Substitutions in a minibinder against a DUF2190 domain-containing protein

The target was a DUF2190 domain-containing protein.

Target sequence: MSKPTKQVVLVTTVKTTGKIVANRFVSFAGKQATATDKVLGATPYDADINEILAVDTIGTVVVEAGGALAVGDEVSPDAQGCAVKTAGSAKAVGIARSTAAGAGDLIQVLMRG

Starting binder sequence: DYENKWYGDLFAYDEDGEQQKVAEAVFDKHGNLLSYEAYSDDYEIVERRVAMAERFIKRLLNQ

In silico complex, binder last:
């Protein structure tokens, strides 16, 4: 049995401008990303405002799902920064590399920009 | 994030699947590479990772 692993190629740092919840998308502004934000990546850490936070920016990263996802689904942040299937003409930030049965599952996302 | 710069650590994976740091890079607010420091003697991998990071950061900035 092989255990899936994260494969992070680039880690960037940001100074947070808001509260960060672990395993959610992080915006370029240093806060929890929402559907309209430019996404920098995701982080395995909780953080408060004005902290220095490491963000997994390139590679396969771990993100909390906001709903059911299948391998190969394009994903974007929802209002809480969780990964959801990208709607219609919305811009995807990555591709699901594992499945989610529903909200709250942790999945692997290949960050695609 | 520090004023007008982005700082990043770049990694590759060895034959055992272990993460190895190969470079540190600094980019301007537009995603242009300003400098990098190599942490690996495999200059080809270092250059590839740095170039890939620059392209990727610029793509993210244009989301």
């Amino acid at each position: 049995m092989s255990k899936p692993t994260k494969q992070v190629v680039l880690v960037t740092t940001v100074k947070t401008t808001g509260k960060i919840v672990a395993n959610r998308f992080v915006s370029f502004a240093g806060k929890q990303a929402t559907a309209t934000d430019k996404v920098l990546g995701a982080t395995p850490y909780d953080a408060d405002i004005n902290e220095i936070l490491a963000v997994d920016t390139i590679g396969t990263v771990v993100v909390e799902a906001g709903g059911a996802l299948a391998v190969g689904d394009e994903v974007s942040p929802d209002a809480q920064g969780c990964a959801v299937k990208t709607a219609g003409s919305a811009k995807a930030v990555g591709i699901a590399r594992s499945t989610a049965a529903g909200a709250g599952d942790l999945i692997q996302v290949l960050m695609r920009g | 994030d520090y004023e007008n710069k982005w700082y990043g650590d770049l990694f590759a994976y060895d034959e055992d699947g272990e993460q190895q740091k190969v470079a540190e890079a600094v980019f301007d607010k537009h995603g242009n590479l300003l400098s990098y420091e190599a942490y690996s003697d495999d200059y080809e991998i270092v250059e590839r990772r740095v170039a890939m990071a620059e392209r990727f950061i610029k793509r993210l900035l244009n989301q």

Every structure and outcome described here was computed, and none was measured.

1. Y7H changed a residue in the binder's first strand, where Tyr7 made a backbone hydrogen bond with target Thr13. The substitution was predicted to be neutral, and the starting design remained the incumbent. Histidine kept the bond, as might be expected of a link between main-chain atoms.

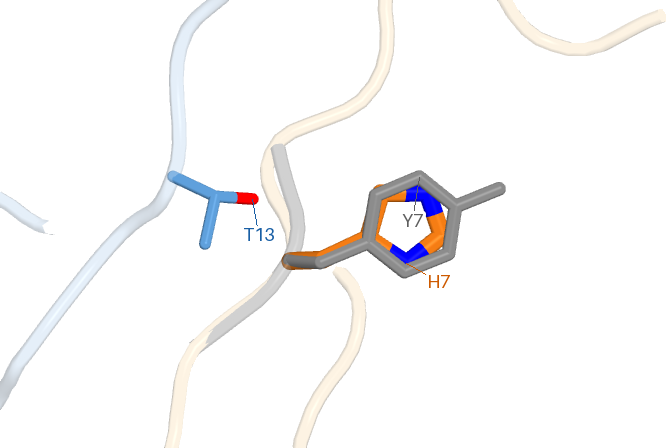
Y7H beside target Thr13, with the old side chain in gray, the new one in orange and the target in blue. Only one of the repeated predictions is pictured each time, with dashes for its possible hydrogen bonds; only those that persist from model to model count as bonds in the text.

2. W6Y+G8M altered the same strand, where Trp6 lay against target Val14 and Phe28, and Gly8 only grazed target Leu10, Val11 and Thr12. The pair was predicted to bind worse. No reliable binding pose emerged, so neither substitution could be singled out.

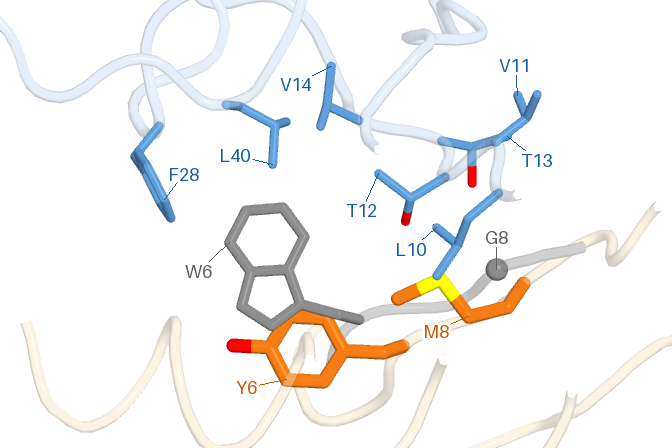
W6Y+G8M with target Leu10 through Val14, Phe28 and Leu40.

3. L10W enlarged the binder's Leu10, which rested on the target's own Leu10. The predicted effect was negative. The variant could not be placed with confidence, though tryptophan may simply have been too bulky for this spot.

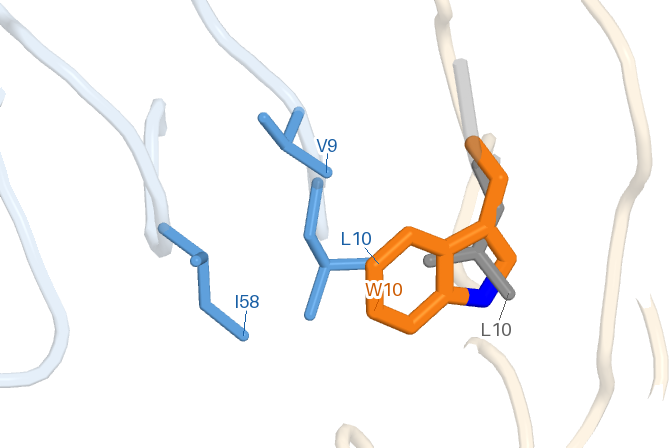
L10W with target Val9, Leu10 and Ile58.

4. Q19R fell in the binder's second strand, where Gln19 brushed target Val8. Predicted binding was about the same, and the incumbent stayed. Arginine only skimmed target Val8 and Val11, suggesting a peripheral position.

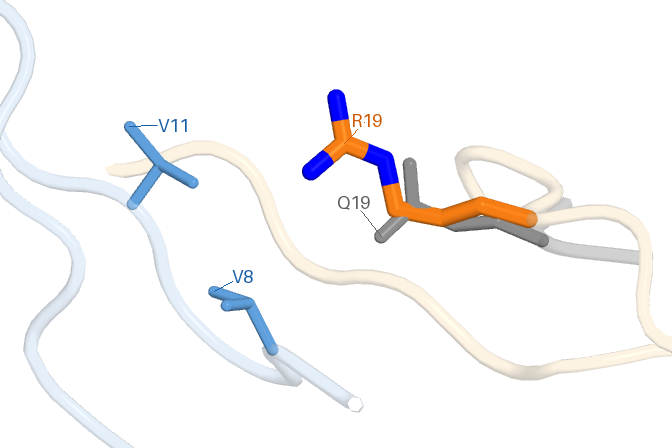
Q19R near target Val8 and Val11.

5. I57K put a charge in the binder's helix, where Ile57 contacted target Leu10. This variant was expected to be a weaker binder. Its pose was uncertain, but the cost of burying lysine against a hydrophobic side chain was a plausible cause.

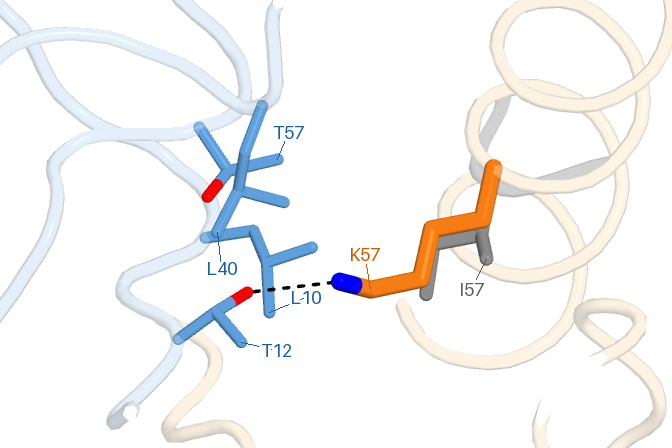
I57K with target Leu10, Thr12, Leu40 and Thr57.

6. D1E lengthened the binder's first residue, which had no consistent contact with the target. It was predicted to be neutral and was not kept. Glu1 formed a backbone hydrogen bond with target Thr13, while other contacts came and went, perhaps offsetting one another.

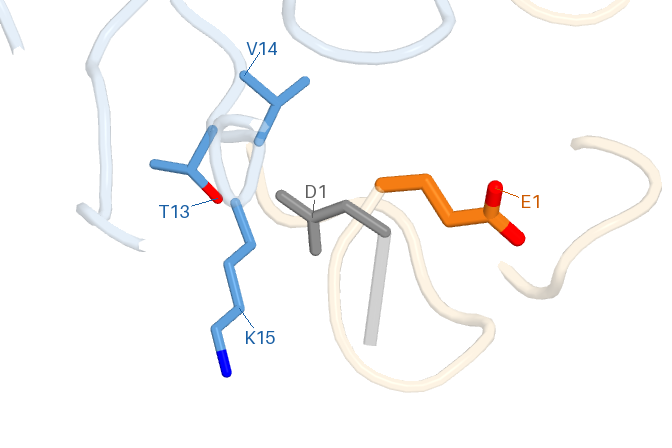
D1E beside target Thr13, Val14 and Lys15.

7. I57L swapped the helix isoleucine touching target Leu10 for its isomer. The design was predicted to bind better and became the incumbent. Leu57 kept the same partner, binder Asp1 gained a backbone bond with target Thr13, and binder Trp6 reached target Leu40, although binder Met52 lost target Ile58. Similar gains had accompanied the neutral step 6, so leucine's shape or its greater preference for helices seemed a likelier explanation.

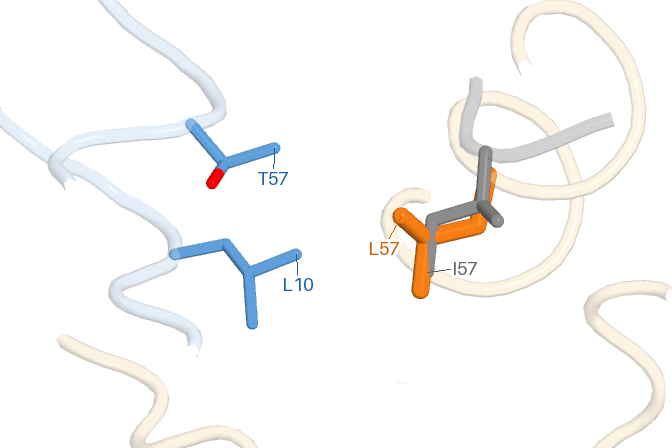
I57L with target Leu10 and Thr57.

8. D9E extended binder Asp9, whose backbone paired with that of target Val11. Predicted binding hardly changed, and the incumbent stood. Glu9 preserved the pairing, which probably cared little about side-chain length, while binder Asp1 lost its bond to target Thr13.

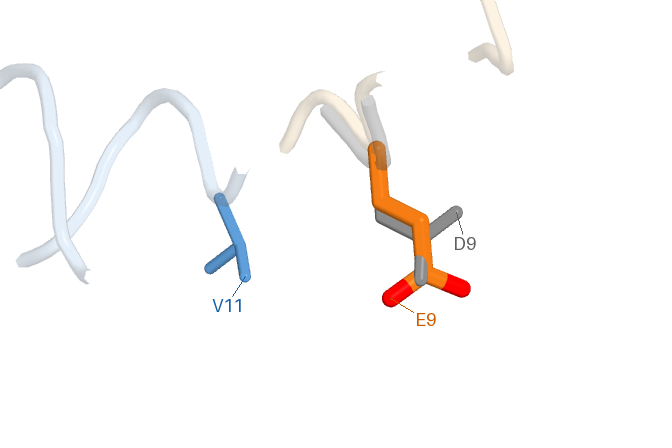
D9E beside target Val11.

9. G8T+D9E combined that substitution with a side chain at binder Gly8, which had scarcely reached target Leu10, Val11 and Thr12. The predicted effect was positive, and both were carried forward. Thr8 nestled against target Leu10 and Thr12, and Glu9 kept its backbone bond. Nearby, binder Tyr2 gained target Thr13 and Val14, while binder Trp6 traded target Val14 and Leu40 for Thr12. Since D9E alone had been neutral, the benefit probably came from threonine, which could fill space left by glycine and also suits a strand.

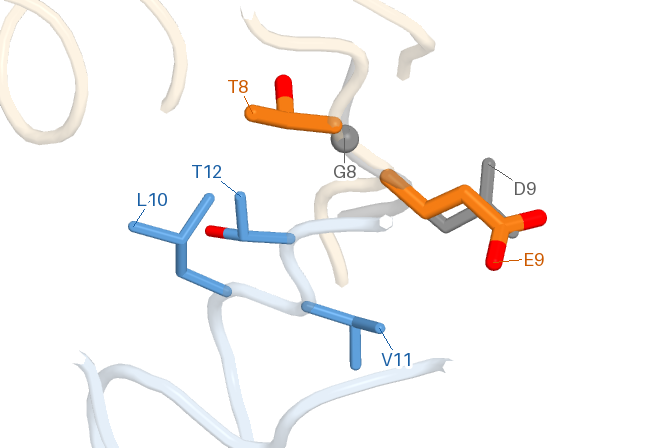
G8T+D9E with target Leu10, Val11 and Thr12.

10. E9V+Y13M replaced binder Glu9, paired with target Val11, and binder Tyr13, which leaned on target Gln7 and Val8 and hydrogen-bonded to the Val8 backbone. The combination was predicted to be deleterious. Val9 held the strand pairing, but Met13 merely grazed target Gln7. Losing the tyrosine's ring and hydrogen bond was a likely cause, though this step did not isolate it.

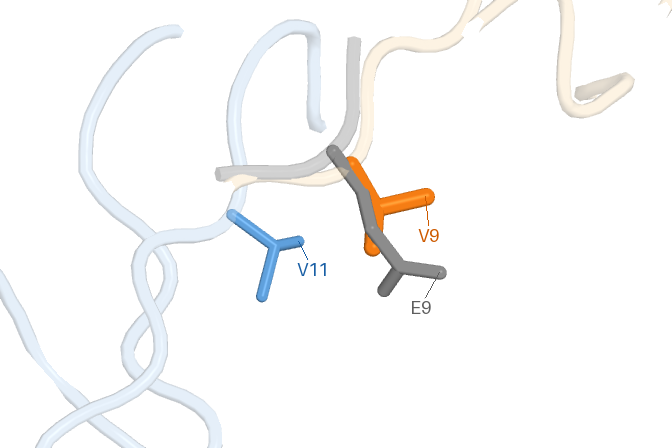
E9V beside target Val11.

11. T8V+F11Y changed binder Thr8, set against target Leu10 and Thr12, and binder Phe11, which covered target Val9 and Val11 and shared a backbone bond with Val9. The variant was predicted to bind far worse. Both new residues kept those contacts, while in the helix Met52 gained target Leu10 and Phe56 lost target Phe28. One hydroxyl had been removed and another added, and either could have mattered.

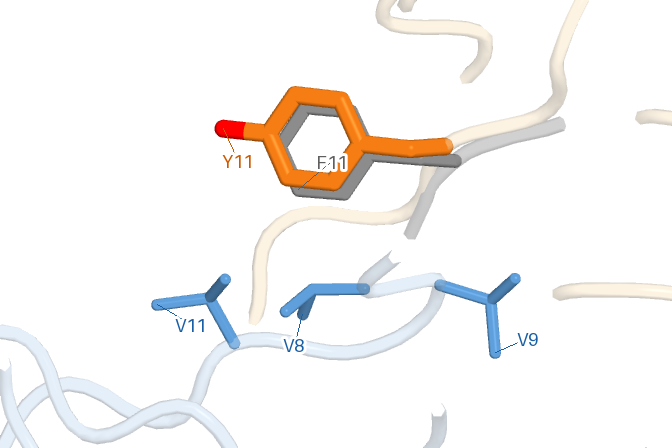
F11Y with target Val8, Val9 and Val11.

12. W6Y+T8V paired the same valine with a smaller ring at binder Trp6, then touching target Thr12 and Phe28. A weaker binder was expected. Tyr6 retained only target Phe28, while binder Val8 still met target Leu10 and Thr12. The ring covered less surface, but its effect could not be separated from the valine's in this step alone.

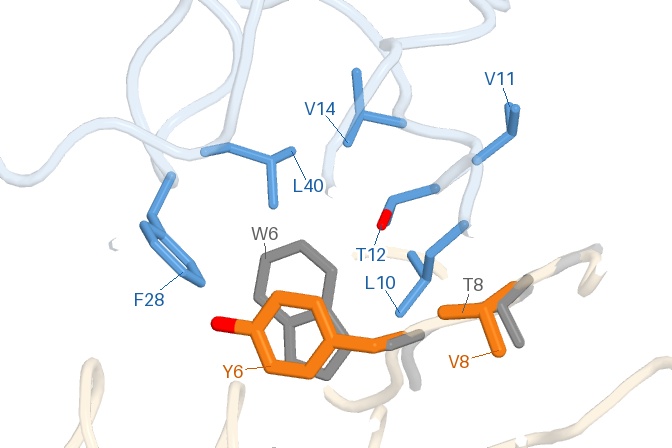
W6Y+T8V with target Leu10, Val11, Thr12, Val14, Phe28 and Leu40.

13. T8V alone replaced the hydroxyl of binder Thr8 with a methyl group, next to target Leu10 and Thr12. The predicted effect was strongly negative. Valine kept both contacts, though binder Tyr2 lost target Val14 and Lys15. Because valine and threonine are so alike in shape, the hydroxyl probably mattered, although no hydrogen bond was seen to explain why. T8V could therefore account for the losses in steps 11 and 12 without either tyrosine being harmful.

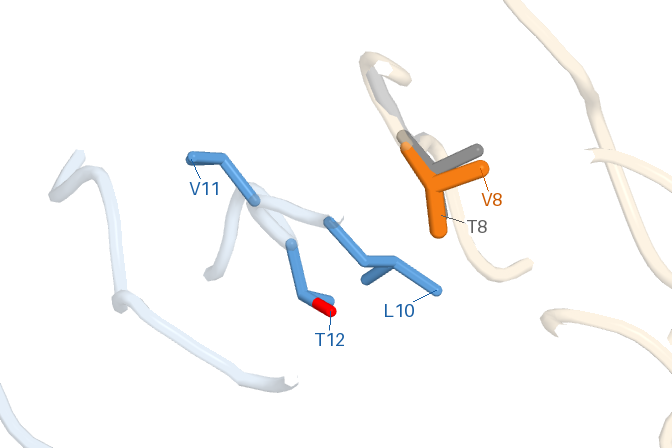
T8V with target Leu10, Val11 and Thr12.

14. L61R altered the end of the binder's helix, where Leu61 sat against target Phe28. The design was expected to be a much weaker binder. Arg61 found no lasting partner, binder Phe56 also lost target Phe28, and binder Tyr2 and Thr8 shed contacts. The charge probably unsettled the hydrophobic cluster around the target's ring.

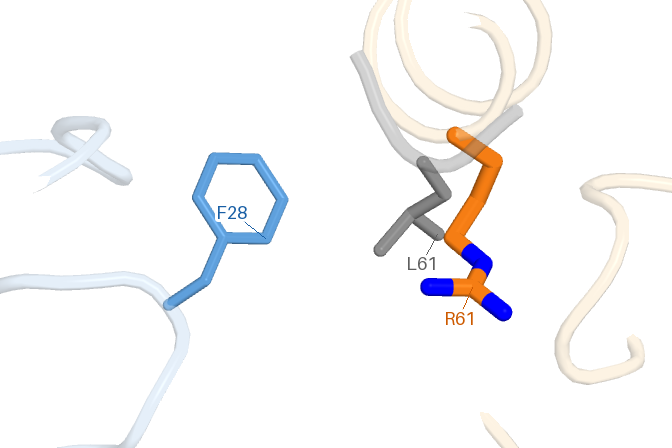
L61R beside target Phe28.

15. L60A trimmed the neighboring Leu60, which touched target Phe28 and hydrogen-bonded through its backbone to target Lys38. This design was predicted to bind far better and became the incumbent. Ala60 kept both interactions, so the contacts did not explain the gain. A small, helix-favoring residue may have relieved crowding.

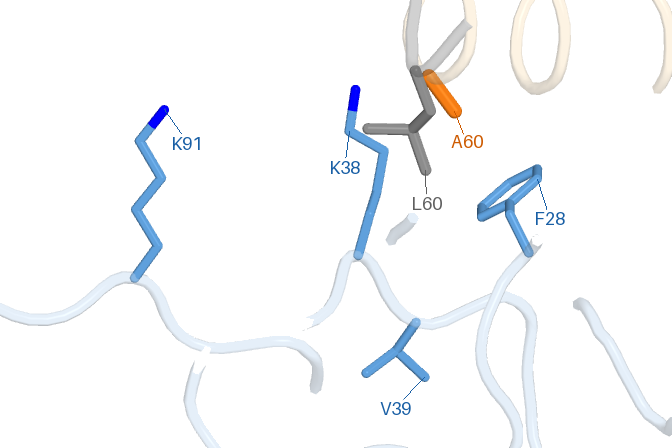
L60A with target Phe28, Lys38, Val39 and Lys91.

16. T8L+L10W enlarged two binder residues that met target Leu10, with Thr8 also touching target Thr12. Together they were predicted to be strongly deleterious. Both kept their partners, but binder Phe11 and Arg49 lost their packing against target Val9. A new salt bridge from binder Glu3 to target Lys15 and a hydrogen bond from binder Asn62 to target Lys38 did not compensate. Extra bulk, the missing hydroxyl or both may have been responsible.

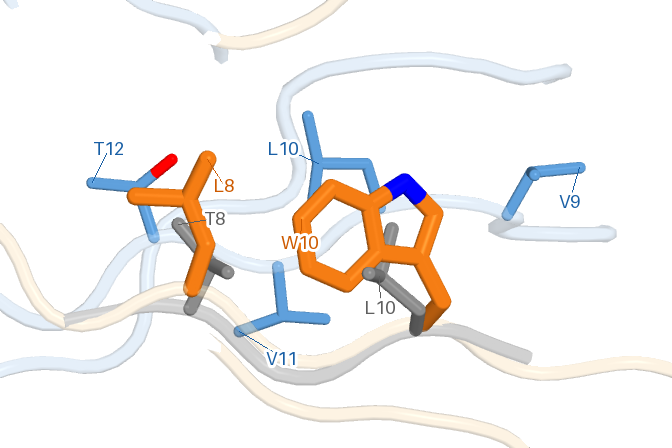
T8L+L10W with target Val9 through Thr12.

17. M52R replaced a methionine in the binder's helix that spanned target Val9 and Ile58. The variant was predicted to bind worse. Arg52 reached only Ile58, and its charge was presumably a poor match for this nonpolar patch.

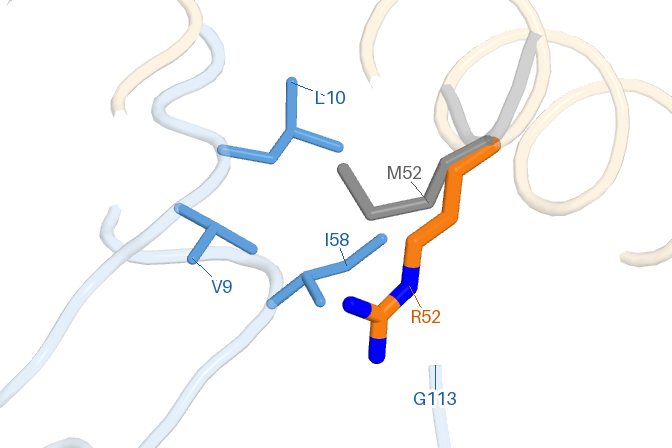
M52R with target Val9, Leu10, Ile58 and Gly113.

18. E9L removed the charge from binder Glu9, the backbone partner of target Val11. The substitution was predicted to be neutral and was not retained. Leu9 kept the bond and added side-chain contact with that valine, suggesting that the backbone did most of the work here.

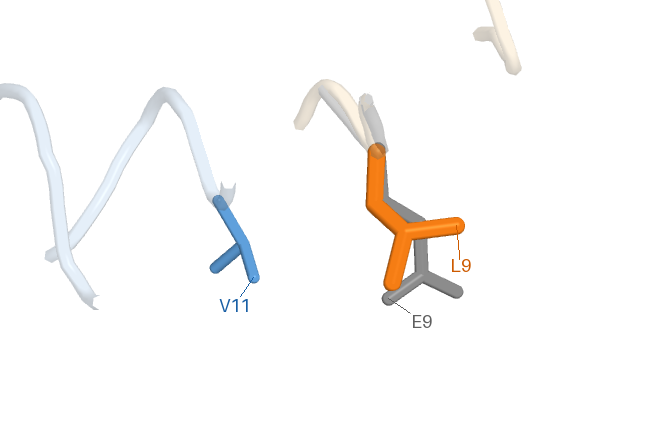
E9L beside target Val11.

The best design overall was the incumbent from step 15, carrying G8T+D9E+I57L+L60A. It was predicted to bind far better than the start, with a confidently modelled interface.

Final binder sequence: DYENKWYTELFAYDEDGEQQKVAEAVFDKHGNLLSYEAYSDDYEIVERRVAMAERFLKRALNQ

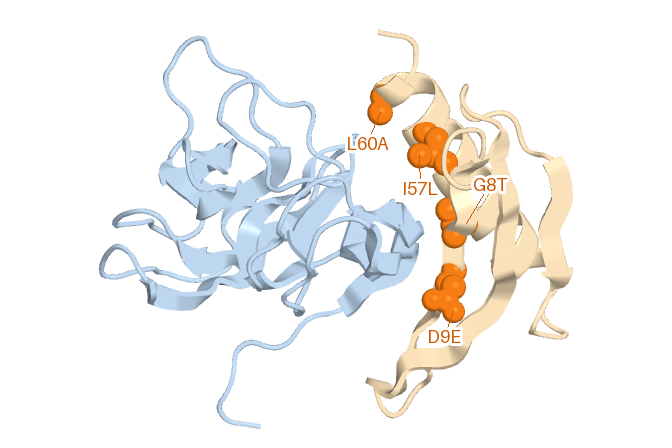
The final complex, with the target in pale blue, the binder in pale orange and the side chains that differ from the start as orange spheres.

For this target, the predictions favored a binder strand paired through the backbones of residues 7, 9 and 11 with target Thr13, Val11 and Val9. Side chains at binder positions 7 and 9 tolerated the single substitutions tried, whereas position 8 favored small, polar threonine over glycine or valine. Binder Leu10 met target Leu10, and the binder's aromatic Tyr2, Trp6, Phe11 and Tyr13 lined the interface, although none of these aromatics was varied alone.

On the binder's helix, the predictions favored nonpolar residues of the appropriate size: methionine at 52 against target Val9 and Ile58, leucine at 57 against target Leu10, and alanine at 60 with leucine at 61 beside target Phe28. They argued against positive charges at binder positions 52, 57 and 61, against tryptophan at 10, and against assuming that a larger or more hydrophobic side chain will fit better.